Scientist: What is the starting design, and how does it sit? Here are the sequences.

Target, an HMA domain-containing protein from Microcystis: MLVFSYKVTEVTTMTITLKVPSIACEGCANTITKAINNQQPAAQISVDVANKIVTVETTASRAEIAQWISEVGHTVESGSES

Starting antibody Fv: VH: QVQLVQSGAEVKKPGSSVKVSCKASGGTSIYYAISWVRQAPGQGLEWMGWILRIVRIPNYAQKFQGRVIITADESSNTAYMELNSLKSEDTAVYYCAKSIDESTPGTIIIRPDAFDIWGQGTMVTVSS VL: DIVLTQTPLSLPVSLGDQASISCRSSQSVVDSFGETRQHWYLQKPGQSPKLLIYKISNRASGVPDRFSGSGSGTDFTLKISRVEAEDLGVYFCSQIGLLGRITFGAGTKLELK

Predicted structure:
């Protein structure tokens, strides 16, 4: 008797925190938010302008989020994980 | 404080589309979302989707994906909800609602939360 | 999606009674920021819903202190210490889950006996 099994790939939602030293103002926060939401409309975002920290609830990887931020001209601090 | 004023009641035939407007006025808050929530006669509340004011990119409830289009016009400070391929079960009051904006000068929060301000509702009736 | 089950669906009261409304979620509603975005709305007859309680226990502006919310995890409760005529209507619990997904309970109608 042959048994067929189906594997379901789960995507995990998690919070990613990135240090973005190039953030200077609320306009930077708006630009970064648009960059992320263009790729993931459902992503939830908080930006600490003073400490230059971006926190994202997303199914994307940290590398993807960092890349999207970089593509709009902001610098993501390397080696920072959380 | 922000006020939300919606367009007037509509009577539509099955298979057609409806576009409801929601004009925001007053207040200085800009980091909020406009959500669309409907209520069929005698029924509960059903979330349809939201759009962030500052980025104008919508997020849709799964049930309405492909049938609803939510947009925002920055120049008129107006959000729109368009529902296509109307059926009799789409007969409902359609509300727009604003999320609480908890942003501070040093912390910008772009996460929709509770709906603190609601529009007056727009009755859409779908009948032959 | 997270299902919110409200009990009771109808709650007949006399004015001055204490009232209690339960909202149970099908899974934890703590988001990945560590917040519980569970809310209560009141819809009076012929009116739009109004925010009553947000994030479990915070009263919205202008809401009397006879309203209180409590709970954690999957179980949430709204209490009215002394029901007044202006409190009659339908109470909805709601939650905002991961990636901003929003669901409502079916509602609890608070009505006179």
């Amino acid at each position: 008797m042959l048994v067929f099994s189906y594997k379901v790939t789960e995507v995990t939602t998690m919070t990613i925190t990135l240090k973005v030293p190039s953030i200077a103002c609320e306009g930077c926060a708006n630009t970064i938010t648009k960059a992320i939401n263009n790729q993931q409309p459902a992503a939830q975002i908080s930006v600490d302008v003073a400490n230059k920290i971006v926190t994202v609830e997303t199914t994307a990887s940290r590398a993807e989020i960092a890349q999207w931020i970089s593509e709009v001209g902001h610098t993501v601090e390397s080696g920072s994980e959380s | 404080q922000v006020q939300l004023v919606q367009s007037g009641a509509e009577v539509k035939k099955p298979g057609s589309s409806v576009k409801v407007s929601c004009k925001a006025s007053g207040g200085t808050s800009i980091y909020y979302a406009i959500s669309w929530v409907r209520q069929a006669p005698g029924q509960g509340l059903e979330w349809m989707g939201w759009i962030l004011r500052i980025v104008r990119i919508p997020n849709y409830a799964q049930k309405f994906q492909g049938r609803v289009i939510i947009t925002a016009d920055e120049s008129s400070n107006t959000a729109y909800m368009e529902l296509n391929s109307l059926k009799s079960e789409d007969t409902a009051v359609y509300y727009c609602a604003k999320s609480i904006d908890e942003s501070t000068p040093g912390t910008i929060i772009i996460r929709p939360d509770a709906f603190d301000i609601w529009g007056q509702g727009t009755m859409v009736t779908v009948s032959s | 999606d997270i299902v919110l089950t409200q009990t009771p669906l109808s709650l007949p009261v006399s004015l001055g009674d204490q009232a209690s409304i339960s909202c149970r979620s099908s899974q934890s509603v703590v988001d990945s920021f560590g917040e519980t975005r569970q809310h209560w709305y009141l819809q009076k007859p012929g009116q739009s819903p109004k925010l009553l309680i947000y994030k479990i226990s915070n009263r919205a502006s202008g809401v009397p202190d006879r309203f209180s919310g409590s709970g954690s995890g999957t179980d949430f409760t709204l209490k009215i210490s002394r029901v007044e005529a202006e409190d009659l209507g339908v109470y909805f619990c709601s939650q905002i889950g991961l990636l901003g997904r929003i669901t409502f309970g079916a509602g609890t109608k608070l009505e006179l006996k």

Colleague: All structures and outcomes here are predicted, not measured. Numbering is sequential along each chain. Heavy CDR-H3 forms backbone hydrogen bonds with target Ile45, Val47 and Val49, while CDR-H2 lies along the helix bearing target Thr33, Lys34 and Asn37. The light chain gathers around target Thr13, Thr15 and Glu57.

Scientist: What does heavy L52N do?

Colleague: It is predicted to boost binding, and this variant becomes the reference. Leu52 in CDR-H2 only grazes target Asn37, and Asn52 has no stable contact. Heavy Ile57 gains packing on target Lys34, while heavy Tyr31 loses its hydrogen bond to target Asn30. Any benefit is probably indirect, perhaps through how the loop settles.

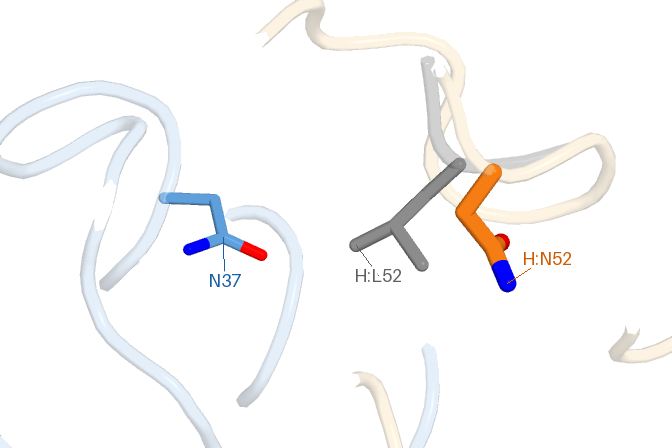
Heavy L52N beside target Asn37, with the old side chain gray, the new one orange and target residues blue. Here and below, any dashes link polar atoms that lie close in one sampled model; the discussion ignores those that don't recur across predictions.

Scientist: And heavy G106D, in CDR-H3?

Colleague: That is expected to reduce affinity. The backbone bond to target Val49 survives and heavy Tyr31 gains packing on target Glu26, but heavy Ile57 loses Lys34. Aspartate adds no contact of its own, and its charge may be unwelcome near the acidic Glu26.

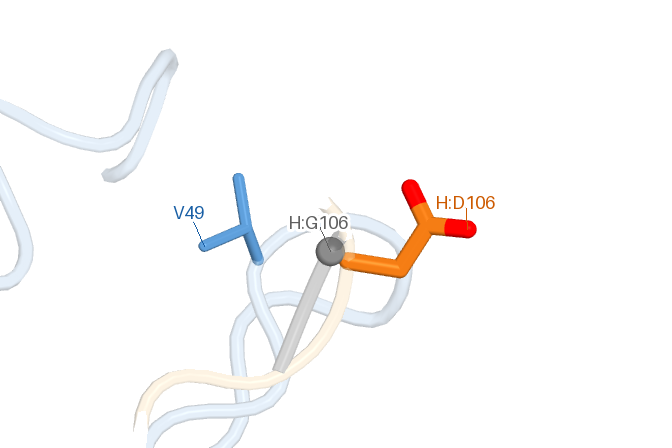
Heavy G106D with target Val49.

Scientist: How about heavy P105G/G106F?

Colleague: The pair is computed to be strongly unfavorable, with no reliable binding pose. In the reference, Pro105 has no lasting contact and Gly106 bonds to target Val49. Losing proline could loosen the loop, or phenylalanine could crowd it; the two cannot be separated here.

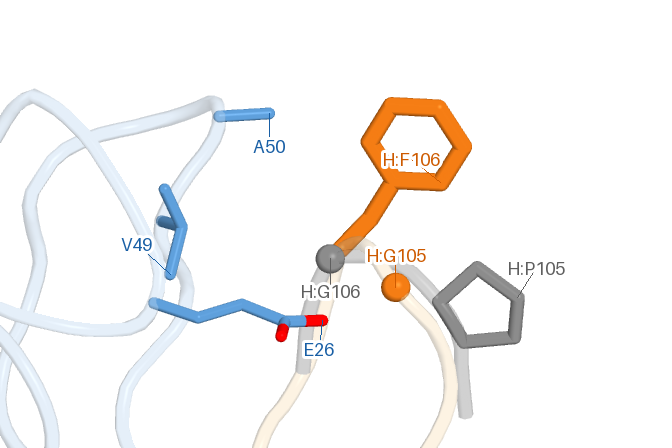
Heavy P105G/G106F with target Glu26, Val49 and Ala50.

Scientist: What happens with heavy P58G and light G97R together?

Colleague: They are predicted to diminish binding sharply. Both positions, in CDR-H2 and CDR-L3, only brush the target before and after. Nearby, light Ser32 loses its backbone bond to target Glu57, light Leu99 loses target Thr58, and heavy Ile57 loses target Lys34, despite some new packing elsewhere. The original proline and glycine may help shape their loops.

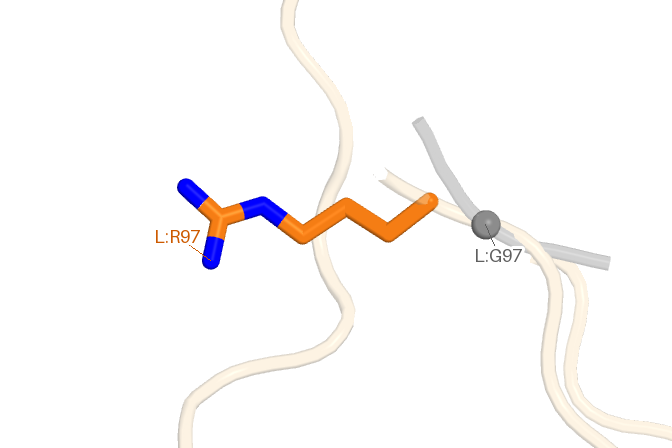
Light G97R, with no target residue near enough to draw.

Scientist: What about heavy I108K/I110T?

Colleague: Affinity is expected to fall steeply, and no convincing pose emerges. These CDR-H3 isoleucines pack on target Glu26 and Thr33 while their backbones bond to target Val47 and Ile45. Lysine might seem a good partner for Glu26, but the pair gives up hydrophobic bulk that may support the backbone pairing.

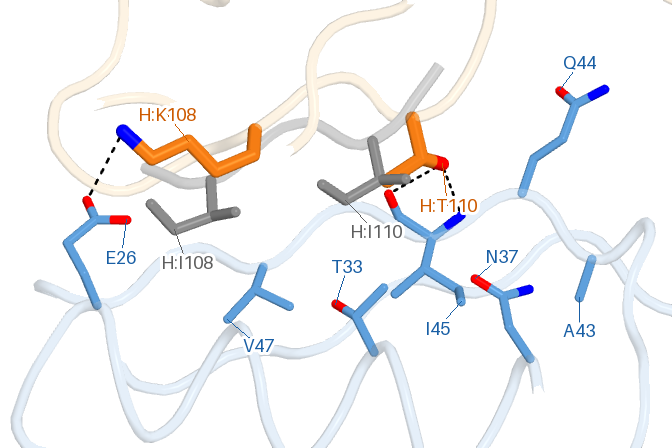
Heavy I108K/I110T with surrounding target residues, including Glu26, Thr33, Ile45 and Val47.

Scientist: And light L98G/L99I, in CDR-L3?

Colleague: That is predicted to be highly deleterious, leaving no dependable pose. Both leucines pack on target Thr13, and Leu99 also reaches target Ala42, Glu57 and Thr58, with a backbone bond to Glu57. Glycine removes a side chain and isoleucine branches closer to the backbone; either could spoil the fit.

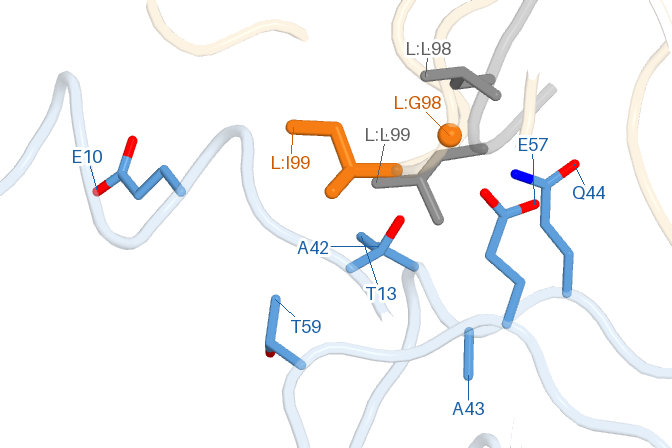
Light L98G/L99I with nearby target residues, including Thr13, Ala42 and Glu57.

Scientist: How does heavy P112H fare?

Colleague: It is computed to be unfavorable. Pro112 in CDR-H3 hardly meets target Gln44, whereas His112 bonds to it through the backbone. However, heavy Ile57 loses target Lys34. The new hydrogen bond may not repay the loss of proline's rigidity.

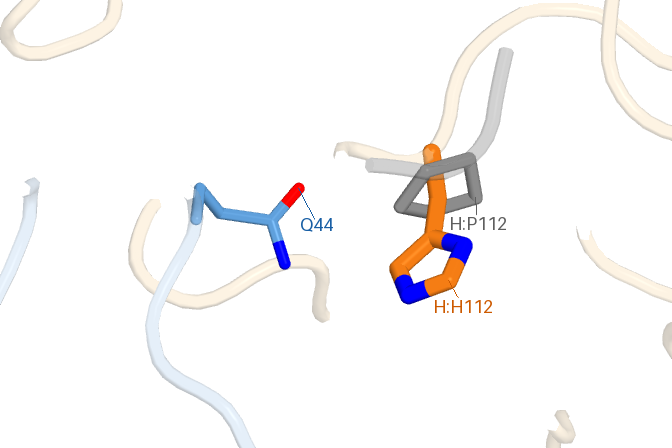
Heavy P112H with target Gln44.

Scientist: And heavy I54Y, in CDR-H2?

Colleague: Binding is predicted to diminish. Tyrosine keeps isoleucine's packing on target Asn30 and adds hydrogen bonds to the backbone of target Glu26 and Asn30. The contacts don't explain the decline, though a bulky ring may fit the helix less comfortably.

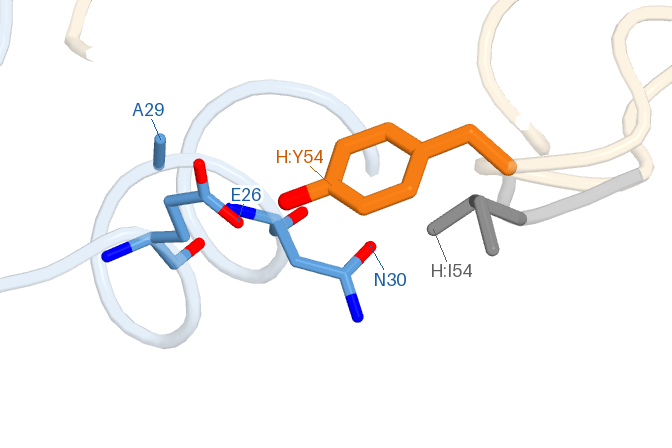
Heavy I54Y with target Glu26, Ala29 and Asn30.

Scientist: What comes of heavy V55T with light S32T?

Colleague: This variant is expected to enhance affinity and becomes the reference. Heavy Thr55 packs on target Thr33 and Lys34 as valine does, offering a similar shape with a hydroxyl that may suit those polar neighbors. Light Thr32, in CDR-L1, keeps serine's hydrogen bonds to target Thr15 and Glu57 and adds packing on target Met14. Light Leu99 loses target Thr58. This comparison alone cannot assign the credit.

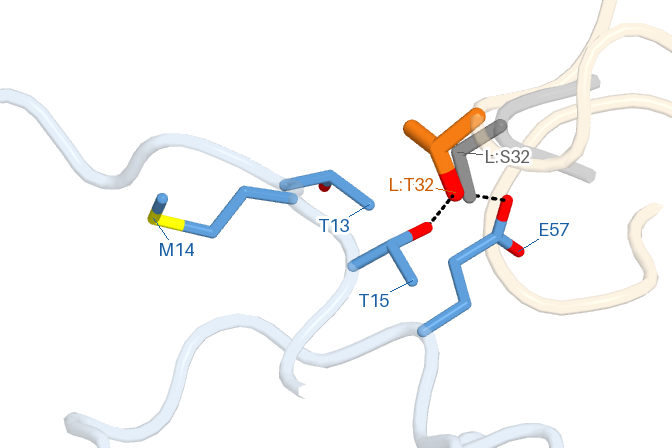
Light S32T with target Thr13, Met14, Thr15 and Glu57.

Scientist: What does light G100D do?

Colleague: It is computed to be severely unfavorable, and the complex has no credible pose. Gly100 in CDR-L3 just skims target Gln44 and Glu57. There may be little room for a side chain, particularly an acidic one near that glutamate.

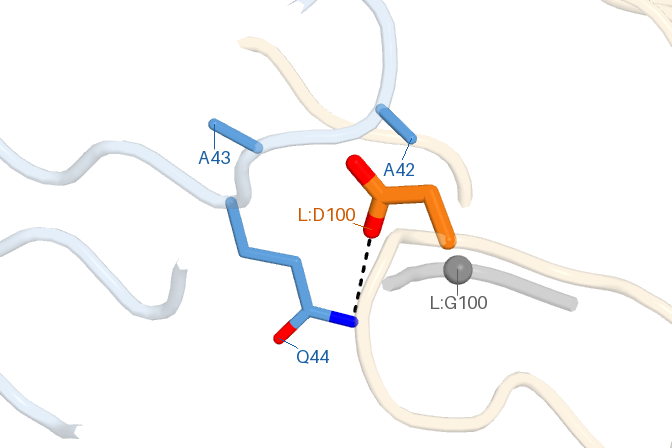
Light G100D with target Ala42, Ala43 and Gln44.

Scientist: How about heavy G106N/I110T?

Colleague: The pair is predicted to be neutral, so the reference stays. Asn106 keeps the backbone bond to target Val49 and adds packing on target Ala50. Ile110 has only a glancing contact with target Ile45 in this reference, whereas Thr110 hydrogen-bonds to its backbone and packs on target Thr33. Packing on target Gln44 appears, but contacts with target Lys34, Pro41 and Ser46 go. So position 106 can accept a side chain, at least here, and I108K becomes the likelier culprit in the earlier pair.

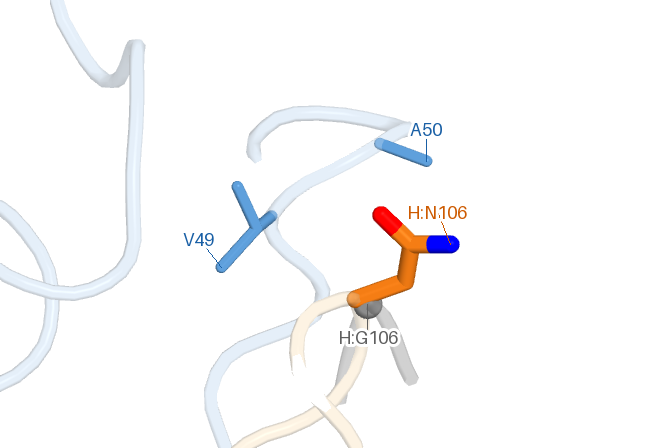
Heavy G106N with target Val49 and Ala50.

Scientist: And heavy T55I with light R37L?

Colleague: Together they are expected to reduce affinity greatly, with no trustworthy pose. Heavy Thr55 rests on target Thr33 and Lys34, where isoleucine would be larger and nonpolar. Light Arg37 in CDR-L1 scarcely reaches target Gln44 but might support neighboring loops. Either change could be responsible.

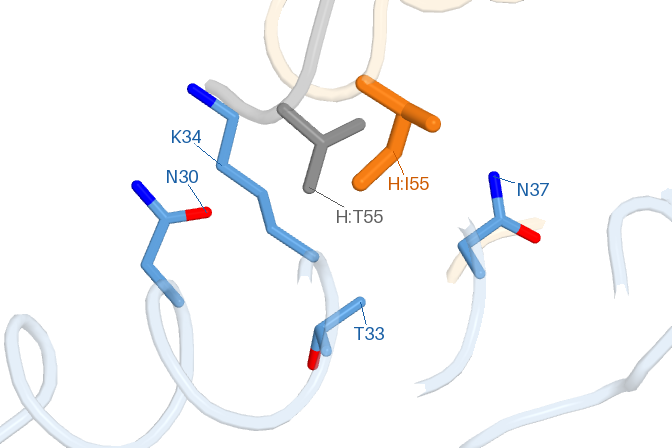
Heavy T55I with target Asn30, Thr33, Lys34 and Asn37.

Scientist: What about heavy R56G?

Colleague: It is predicted to be beneficial, giving a new reference. Neither residue at this CDR-H2 position holds a steady contact, so contacts don't explain the gain. Arg56 does lie near target Lys34 in the starting design, so glycine may relieve lingering repulsion, or simply let the loop turn more easily.

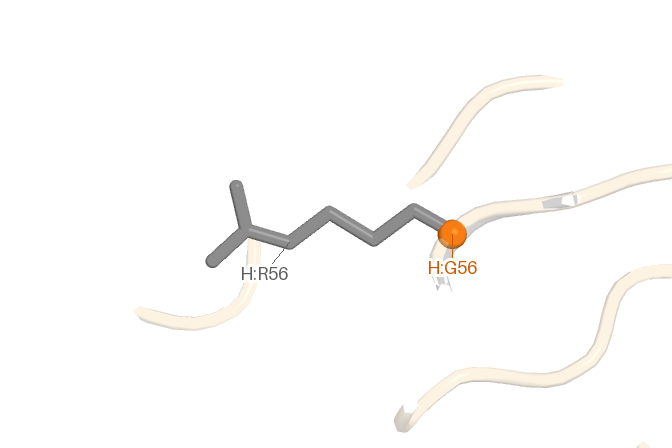
Heavy R56G, with no target residue near enough to draw.

Scientist: What happens with heavy Y31H/N59Y?

Colleague: A large drop in binding is predicted. Tyr31 in CDR-H1 hydrogen-bonds to target Glu26, which the shorter histidine hardly reaches. Tyr59 in CDR-H2 packs on target Pro41 and Ala42 just as asparagine does. The lost bond is the more visible suspect, but neither change appears alone.

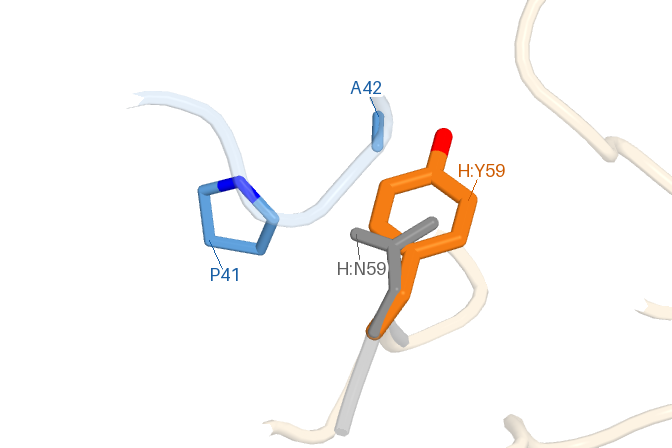
Heavy N59Y with target Pro41 and Ala42.

Scientist: And light T32S?

Colleague: It is predicted to be neutral, so threonine stays. Serine gives up packing on target Thr13 and Met14 but keeps the hydrogen bonds to target Thr15 and Glu57. The extra methyl seems dispensable, which suggests that heavy V55T drives the earlier paired gain, although the background now differs.

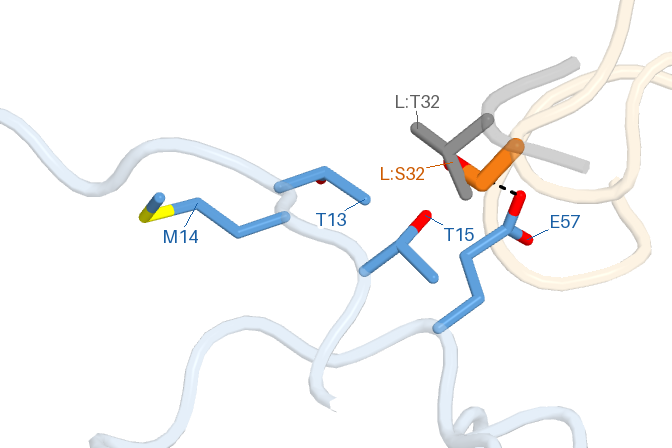
Light T32S with target Thr13, Met14, Thr15 and Glu57.

Scientist: Which design is best overall?

Colleague: The one carrying heavy L52N/V55T/R56G and light S32T. It is predicted to bind far better than the start, with moderate confidence in the modelled interface.

Its sequence is: VH: QVQLVQSGAEVKKPGSSVKVSCKASGGTSIYYAISWVRQAPGQGLEWMGWINRITGIPNYAQKFQGRVIITADESSNTAYMELNSLKSEDTAVYYCAKSIDESTPGTIIIRPDAFDIWGQGTMVTVSS VL: DIVLTQTPLSLPVSLGDQASISCRSSQSVVDTFGETRQHWYLQKPGQSPKLLIYKISNRASGVPDRFSGSGSGTDFTLKISRVEAEDLGVYFCSQIGLLGRITFGAGTKLELK

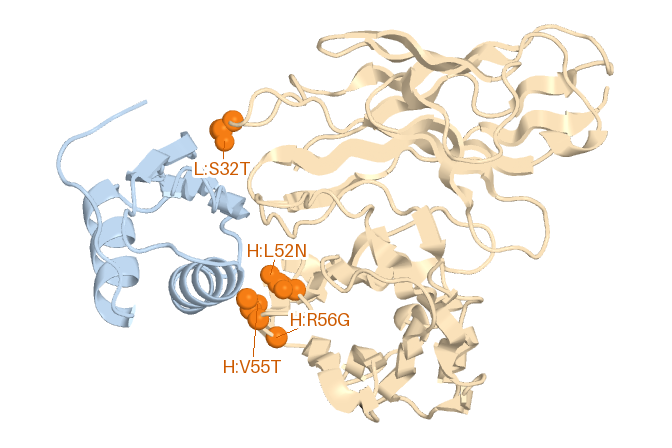
The final complex, with the target pale blue, the binder pale orange and side chains that differ from the start as orange spheres.

Scientist: So what does this target want from a binder?

Colleague: The predictions favor CDR-H3 backbone pairing with target Val47 and Val49, with hydrophobic heavy Ile108 and Ile109 alongside and a small, uncharged residue at heavy 106. Along the helix, they favor heavy Tyr31 bonding to target Glu26, compact heavy Ile54 and Thr55, and heavy Ile57 packing on target Lys34, Asn37 and Asn38. Behind these, they prefer heavy Asn52 and Gly56 to the larger originals.

On the light chain, they favor serine or threonine at 32 for target Thr15 and Glu57, with Phe33, Leu98 and Leu99 supplying packing. They disfavor aspartate at heavy 106 or light 100, tyrosine at heavy 54, and replacing the loop prolines, though only heavy Pro112 is changed alone. Extra hydrogen bonds do not by themselves make a design better here; preserving the fit of the loops seems to matter more.